# Fitting a Minibinder to an AraC/XylS-Type Domain

The binder covers a stretch of helices and loops where greasy side chains lie among polar and charged ones. This surface belongs to an HTH AraC/XylS-type domain-containing protein from Microvirga, and the sequence shown may be just one domain of it.

Target: MTTHLLVSMPALAAEPEPGADPLLEEQIKQMKGGPGSEWAGDIRRLLCTWLTSHRCSADAMADLLAMSRRTFDRRLKSRGTSYRALANEIRFEVACRLLKDTEMSLIQIAAALGYSEASAFTRAFRGWSGQAPSAWRAAH

Starting binder, 67 residues: MSKKEKKKKEKRKRELKAVVKLAQMFNPRGPPIRVPEDASEEEIEKILEEHLEDNEFLKELLKKLKQ

Modelled complex:
């Protein structure tokens, strides 16, 4: 397991760790000044990059974007979504691709998506799709 | 090539293409990832190395598929 959420920051987003991905830092910087309609898309890209990172939390993401948690939540809500909804959407999209196009076991998929146990992944996937992952795989 | 080896090669190529699709889905404004229809596993891996330098999640996923 990676050691920390989003950029491995022990101070929890007060200062980014040295040696963090410089390209990711530049993408975050551009997002602060980007057009409003593209901002949610940029968050999805960032979430995909850090899906299994210990830094993948709404507080950490807001801190990386240099805004208060309240402002971050409000901007997502104005676009009809939330941090949790985006993160789950990304996990669902990745899970479906892995189920359809790979032979990874449910244990392997759960680990890749940051679940500590396959049962937690199974419950989440059933909530997203209405089917157990194994049934979904068989149908697709 | 044996039947088992042919199946393993097809499985790996399919899994590499799954990573290509994920990379494109989560960076739609980035450079398109063009994979020839008849590309070998090695060609797809090289293309992915060039496009995944900044995506730690997909790089880790690719490593797990090699194991």
């Amino acid at each position: 397991m990676t050691t920390h959420l989003l950029v491995s920051m022990p101070a929890l987003a007060a200062e980014p760790e040295p040696g963090a991905d410089p390209l990711l830092e530049e993408q975050i910087k551009q997002m602060k000044g980007g057009p409003g309609s593209e901002w949610a898309g940029d968050i999805r890209r960032l979430l995909c990059t850090w899906l299994t990172s210990h830094r993948c939390s709404a507080d950490a993401m807001a801190d990386l974007l240099a805004m208060s948690r309240r402002t971050f939540d409000r901007r997502l809500k104005s676009r009809g979504t939330s941090y949790r909804a985006l993160a789950n959407e990304i996990r669902f999209e990745v899970a479906c691709r892995l189920l359809k196009d790979t032979e990874m076991s449910l244990i392997q998929i759960a680990a890749a998506l940051g679940y500590s146990e396959a049962s937690a992944f199974t419950r989440a996937f059933r909530g997203w799709s209405g089917q157990a992952p194994s049934a979904w795989r068989a149908a697709h | 090539m044996s039947k088992k080896e042919k199946k393993k090669k097809e499985k790996r190529k399919r899994e590499l293409k799954a990573v290509v699709k994920l990379a494109q889905m989560f960076n739609p404004r980035g450079p398109p990832i063009r994979v020839p229809e008849d590309a070998s596993e090695e060609e797809i891996e090289k293309i992915l190395e060039e496009h995944l330098e900044d995506n730690e999640f997909l790089k880790e996923l690719l490593k797990k598929l090699k194991q």

All structures and binding outcomes here come from calculation, not experiment. Each round makes substitutions in the binder and compares the result with the incumbent, the best design so far.

## Round 1

Q: What does Leu22Tyr do in the binder's first helix?

A: It gives a much poorer predicted binder. Leu22 rests against the target's Val94 and Arg97, whereas the variant cannot be placed reliably. Tyrosine's ring may be too bulky here.

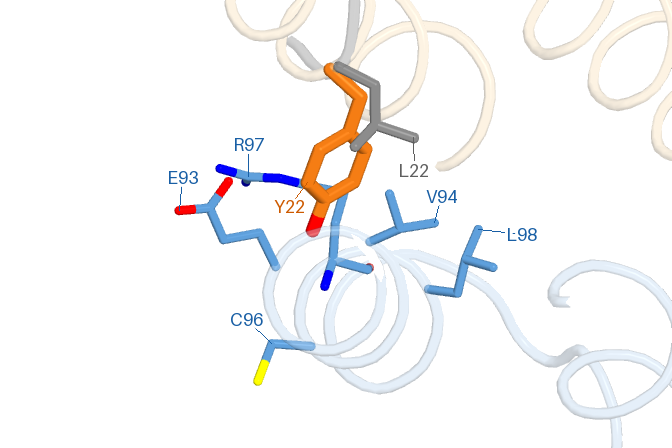
Leu22Tyr overlaid on the earlier pose near target Val94 and Arg97, with the old side chain gray, the new one orange and target residues blue. Dashes in these pictures mark polar contacts in a single prediction; only those that persist from model to model count as bonds in the text.

## Round 2

Q: How does Met25Glu fare, further along that helix?

A: The variant is a better predicted binder and becomes the incumbent. Methionine lies against the target's Glu93; glutamate instead forms a salt bridge with neighboring Arg97. That pairing of opposite charges probably explains the gain.

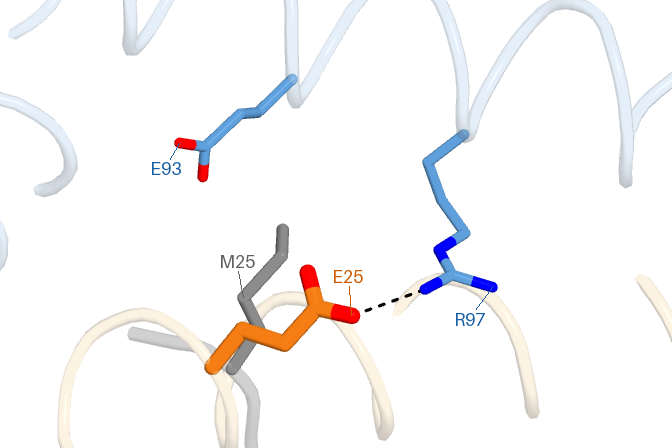
Met25Glu with target Glu93 and Arg97.

## Round 3

Q: What follows from Glu15Asp with Leu65Phe, in the first and third helices?

A: A far poorer predicted binder. In the incumbent, Glu15 meets the target's Thr102 and hydrogen-bonds to the backbone of Glu103, while Leu65 contacts Met104. The variant has no dependable placement, and neither substitution can be blamed alone.

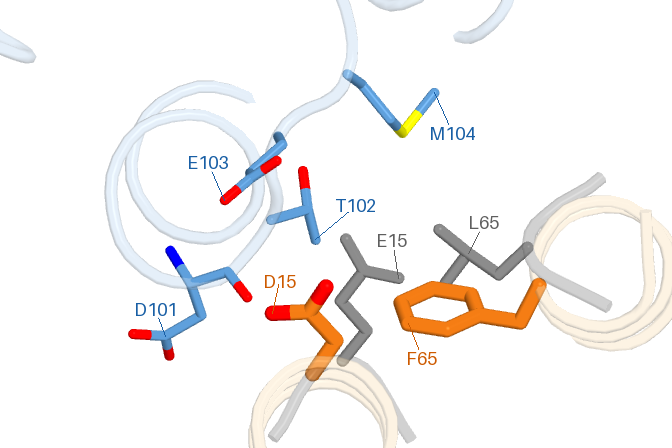
Glu15Asp and Leu65Phe overlaid on the earlier pose, with target Asp101 through Met104.

## Round 4

Q: And Glu15Asp with Lys64Gly?

A: This pair makes a better predicted binder, and both are kept. The shorter Asp15 retains glutamate's contacts. Lys64 has no lasting contact, but Gly64 grazes the target's Met104, Gln108, Ala111 and Ala112, perhaps because losing the side chain allows a closer approach. The binder shifts, bringing its Leu22 from target Val94 to Leu98 and its Glu60 into a hydrogen bond with Thr52. The credit cannot be divided.

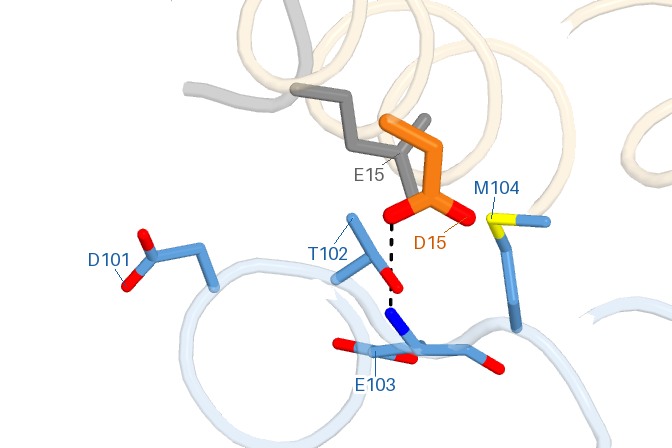
Glu15Asp with target Asp101 through Met104.

## Round 5

Q: What about Arg29Ser in the loop, with Leu61Ile and Leu65Glu in the third helix?

A: Together they yield a much poorer predicted binder. Ser29 removes a positive charge near the target's Arg45 but makes no lasting contact. The binder shifts: position 61 leaves target Leu98 for Met104 and Ala112, and position 65 loses Met104 while still hydrogen-bonding to Gln108. Disturbed hydrophobic packing may outweigh any relief from repulsion.

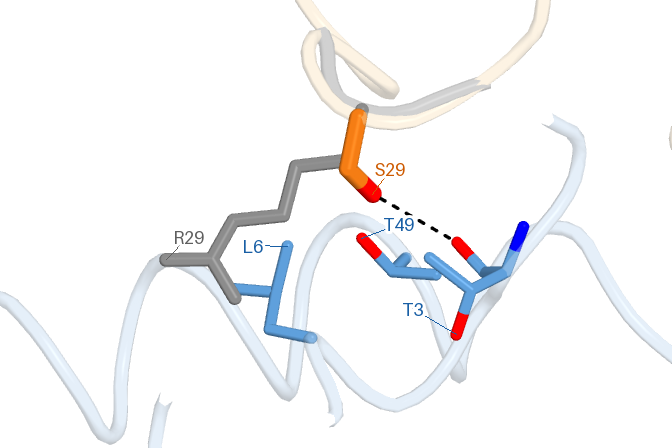
Arg29Ser with target Thr3, Leu6 and Thr49, the old binder overlaid on the new pose.

## Round 6

Q: How do Lys11Leu and Asp15Gln affect the first helix?

A: The result is a far poorer predicted binder. Both original residues engage the target's Glu103, and the variant's position is uncertain. Leucine cannot complement that acid as lysine can, a plausible cause that this pair does not isolate.

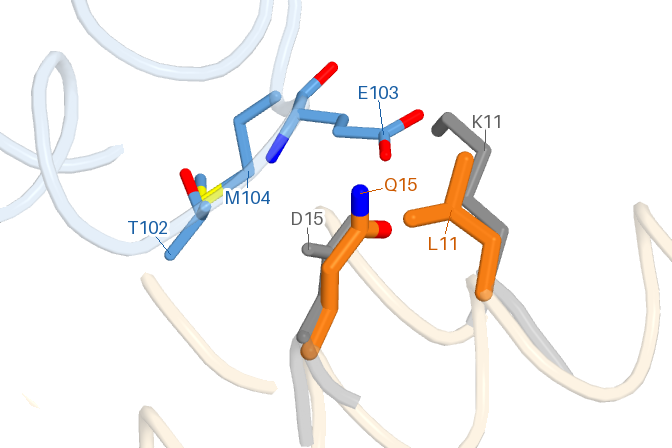
Lys11Leu and Asp15Gln overlaid on the earlier pose, with target Thr102, Glu103 and Met104.

## Round 7

Q: What comes of Val19Leu, Glu56Pro and Leu65Phe together?

A: A better predicted binder, and all three carry forward. Leu19 brushes the target's Leu98 and Thr102 as well as the Met104 that valine reaches. Where Glu56 only skims target Thr49, proline's nonpolar ring nestles against Thr49 and Trp50, and the binder's Phe57 gains a backbone hydrogen bond with Thr49. Phe65 keeps leucine's contacts with Met104 and Gln108, so it is acceptable in this setting despite round 3. Proline's fit is an attractive explanation, but the gain belongs to the set.

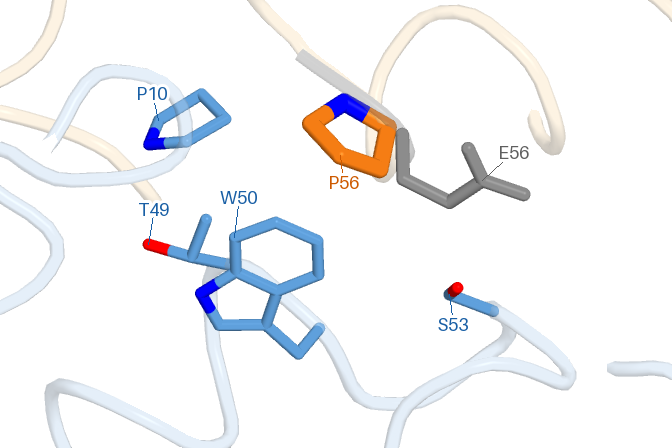
Glu56Pro with target Thr49, Trp50 and Ser53, the old binder overlaid on the new pose.

## Round 8

Q: Where does Asp15Gln with Asn27Leu lead?

A: To a much poorer predicted binder, with no trustworthy placement. Asp15 bonds to the target's Glu103 backbone, and Asn27, in the loop, to Thr49. Glutamine can still hydrogen-bond but leucine's side chain cannot, which makes position 27 the likelier culprit.

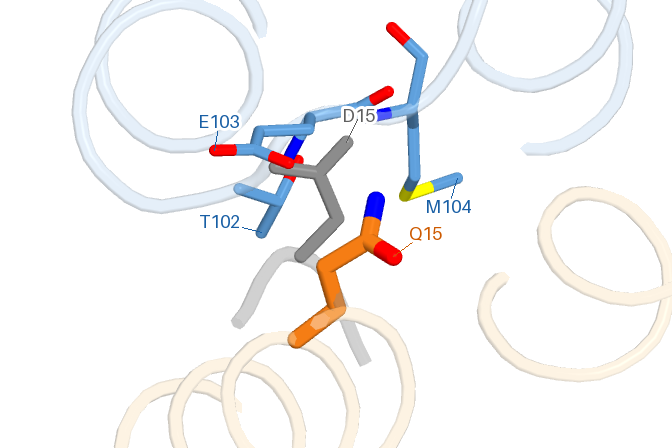
Asp15Gln with target Thr102, Glu103 and Met104.

## Round 9

Q: What is the effect of Leu22Ser?

A: This is a far poorer predicted binder. Leucine sits against the target's Arg97 and Leu98; small, polar serine only grazes Arg97. Taken with round 1, this suggests that the site wants a medium-sized hydrophobic side chain.

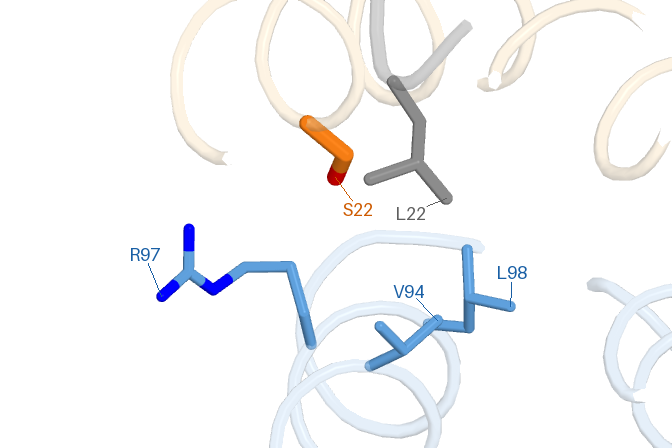
Leu22Ser with target Val94, Arg97 and Leu98.

## Round 10

Q: How does the first helix take Asp15Pro and Leu19Tyr?

A: They make a much poorer predicted binder, whose placement is unresolved. Proline cannot supply aspartate's bond to the target's Glu103 backbone and may distort the helix. Tyrosine may crowd the space Leu19 occupies beside target Leu98, Thr102 and Met104. Either could be responsible.

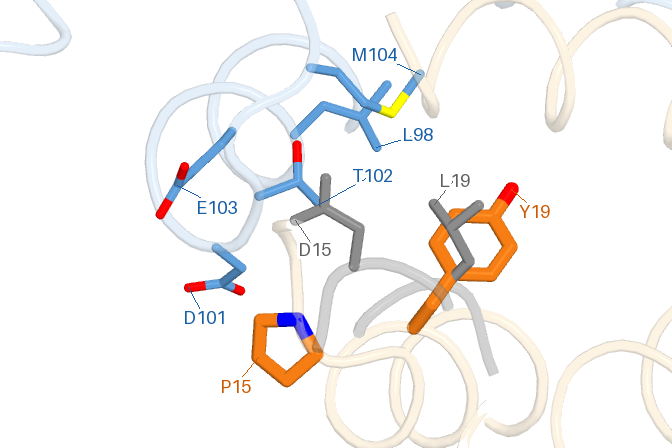
Asp15Pro and Leu19Tyr overlaid on the earlier pose, with target Leu98 and Asp101 through Met104.

## Round 11

Q: What happens with Leu19Gln and Pro56Glu?

A: A far poorer predicted binder results, with no reliable arrangement on the target. Polar groups replace nonpolar ones near target Leu98 and Met104 and against Thr49 and Trp50. Both sites may prefer nonpolar partners, though the effects are not separated.

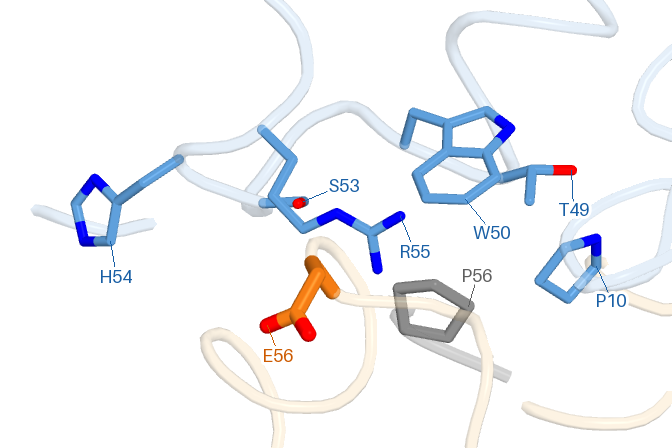
Pro56Glu overlaid on the earlier pose, with target Thr49, Trp50 and Ser53.

## Round 12

Q: What does Gly30Leu do in the binder's loop?

A: It produces a better predicted binder, the new incumbent. Glycine makes no lasting contact, whereas leucine reaches the target's Leu23. The binder's Asn27 also gains hydrogen bonds to the backbone of target Cys48 and Thr49, so the added hydrophobic contact may help seat the whole loop.

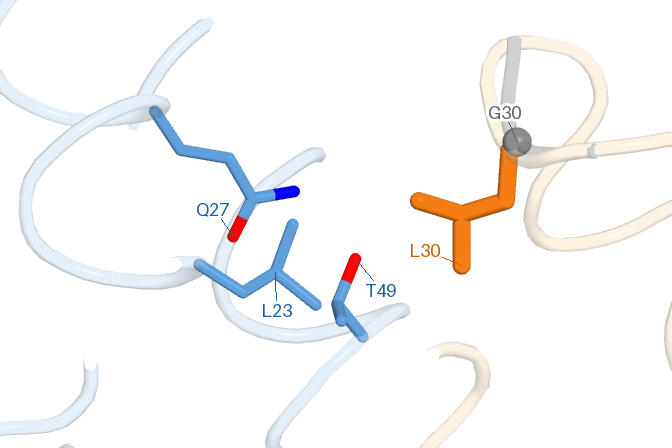
Gly30Leu with target Leu23, Gln27 and Thr49, the old binder overlaid on the new pose.

## Round 13

Q: How does Phe57Val fare in the third helix?

A: It is a much poorer predicted binder. Phenylalanine spans the target's Thr49 and Val94; valine reaches only Thr49 and loses the backbone hydrogen bond to it. The binder's Asn27 and Glu60 lose hydrogen bonds too, suggesting that the large ring anchors its surroundings.

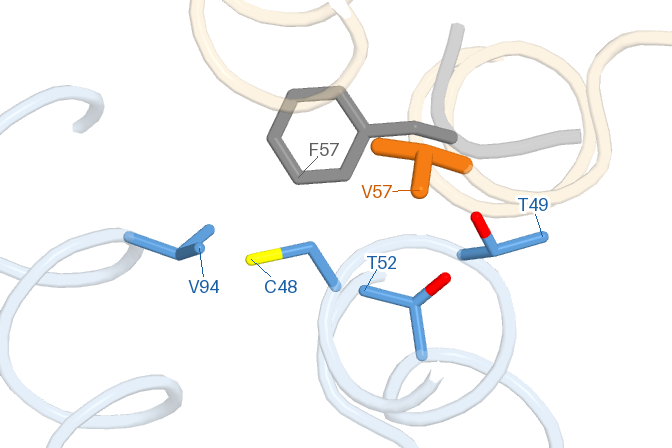
Phe57Val with target Cys48, Thr49, Thr52 and Val94.

## Round 14

Q: What about Asp15Asn with Pro56Met?

A: The pair gives a poorer predicted binder. Asn15 keeps the bond to the target's Glu103 backbone, though it leaves Thr102. Met56 merely brushes target Thr49, where proline fits against Leu23, Thr49 and Trp50. That looks like the larger loss, but the substitutions come together.

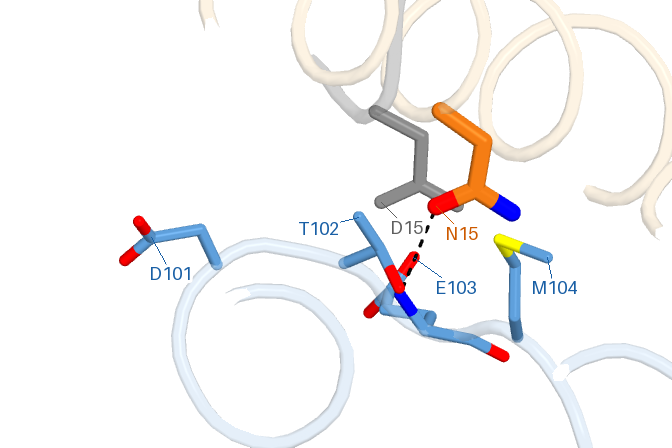
Asp15Asn with target Asp101 through Met104.

## Round 15

Q: What does Asn27Gln change?

A: It makes a poorer predicted binder. Glutamine still hydrogen-bonds to the target's Thr49 but loses asparagine's bonds to the Cys48 and Thr49 backbone, and the binder's Leu30 leaves target Leu23. An extra methylene apparently puts the same amide out of register.

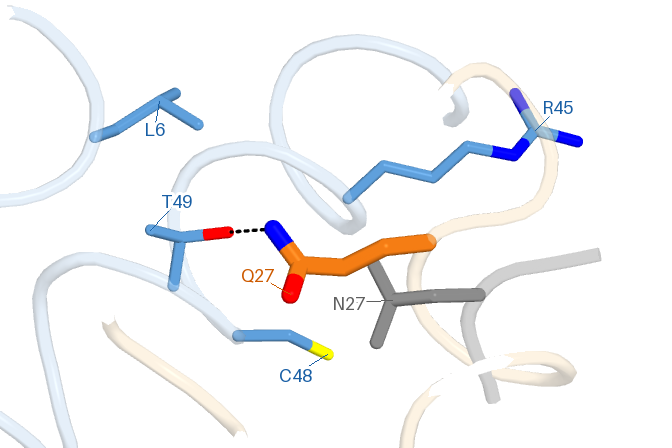
Asn27Gln with target Arg45, Cys48 and Thr49.

## Round 16

Q: And Pro56Ile?

A: Here we get a poorer predicted binder. Isoleucine only skims the target's Asp21, Thr49 and Ser53, giving up proline's snug fit, and the binder's Phe57 loses its hold on Thr49. Being hydrophobic seems insufficient; proline's compact shape or constrained backbone probably matters.

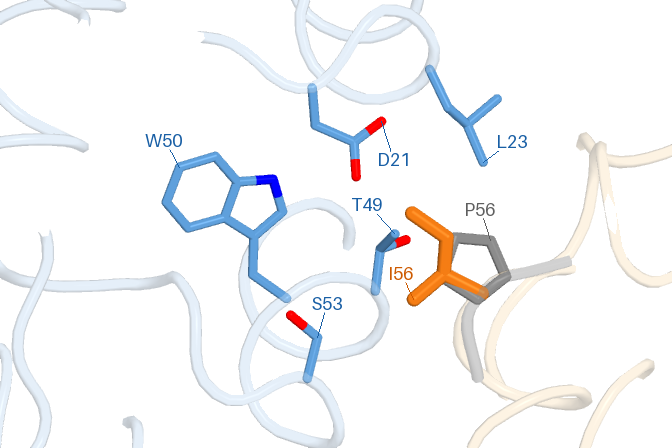
Pro56Ile with target Leu23, Thr49, Trp50 and Ser53.

## Round 17

Q: What is the outcome of Asp15Leu?

A: A far poorer predicted binder, which cannot be positioned with confidence. Leucine is close to aspartate in shape, but its side chain cannot hydrogen-bond to the target's Glu103 backbone. Losing that bond is the likely cause.

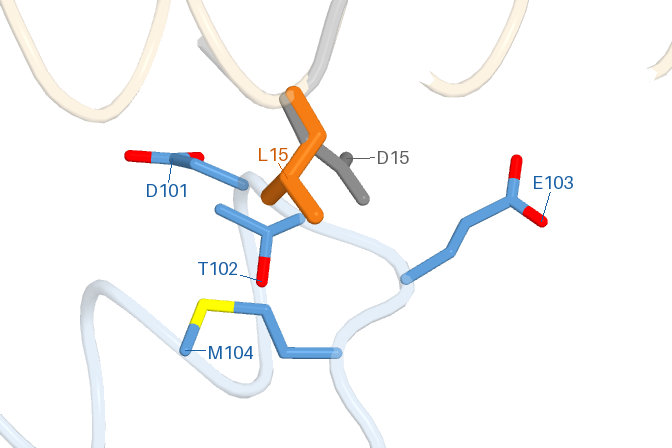
Asp15Leu overlaid on the earlier pose, with target Asp101 through Met104.

## Round 18

Q: How does Leu19Phe compare?

A: This variant is a much poorer predicted binder. Leucine's light contacts with target Leu98, Thr102 and Met104 disappear, and the binder's Asn27 and Glu60 lose hydrogen bonds elsewhere. The ring may disturb the binder's own packing, but the contacts alone do not explain so large a drop.

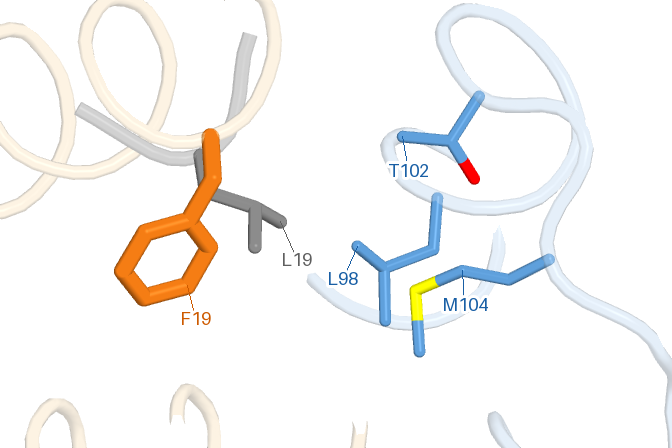
Leu19Phe with target Leu98, Thr102 and Met104.

## Round 19

Q: What does Asp15Gln do alone?

A: It is about as good a predicted binder, and the incumbent stays. Glutamine trades contact with the target's Thr102 for Glu103 and preserves the bond to that residue's backbone. Hydrogen bonding therefore seems to matter more than charge here, which points toward Lys11Leu and Asn27Leu as the causes in rounds 6 and 8.

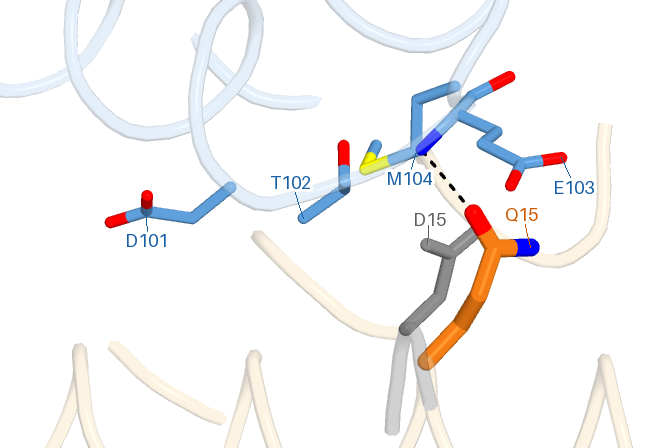
Asp15Gln with target Asp101 through Met104.

## The final design

The best design comes from round 12 and carries Glu15Asp, Val19Leu, Met25Glu, Gly30Leu, Glu56Pro, Lys64Gly and Leu65Phe. It is a far better predicted binder than the start, with a confidently modelled interface.

Final binder: MSKKEKKKKEKRKRDLKALVKLAQEFNPRLPPIRVPEDASEEEIEKILEEHLEDNPFLKELLKGFKQ

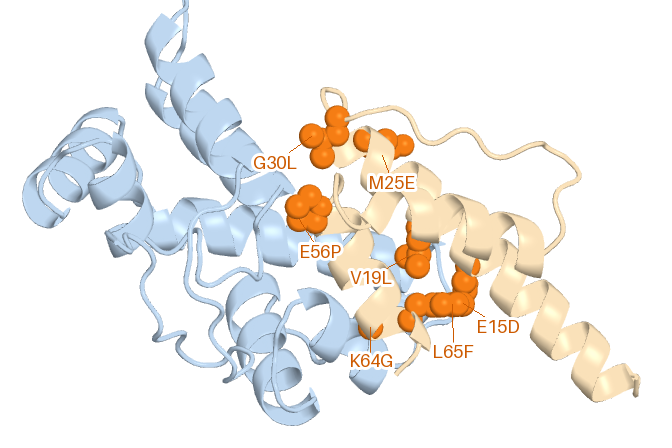
The whole final complex, target pale blue and binder pale orange, with side chains that differ from the start as orange spheres.

## What this target wants

The predictions favor hydrophobic side chains of well-matched size: the binder's Leu22 against target Arg97 and Leu98, Phe57 between Thr49 and Val94, Leu30 on Leu23, and Pro56 beside Thr49 and Trp50. Binder Phe26, Leu61 and Phe65 extend this cover over target Ile90, Leu98 and Met104, though none is tested alone.

They also favor precise polar partners: binder Glu25 for target Arg97, Asn27 for the Cys48 and Thr49 backbone, and a hydrogen-bonding side chain at position 15 for the Glu103 backbone. Keeping the binder's Lys11 beside Glu103 looks prudent.

In the binder, they disfavor aromatic rings at 19 and 22, small side chains at 22 and 57, leucine at 15, a longer amide at 27, and the tested replacements for Pro56.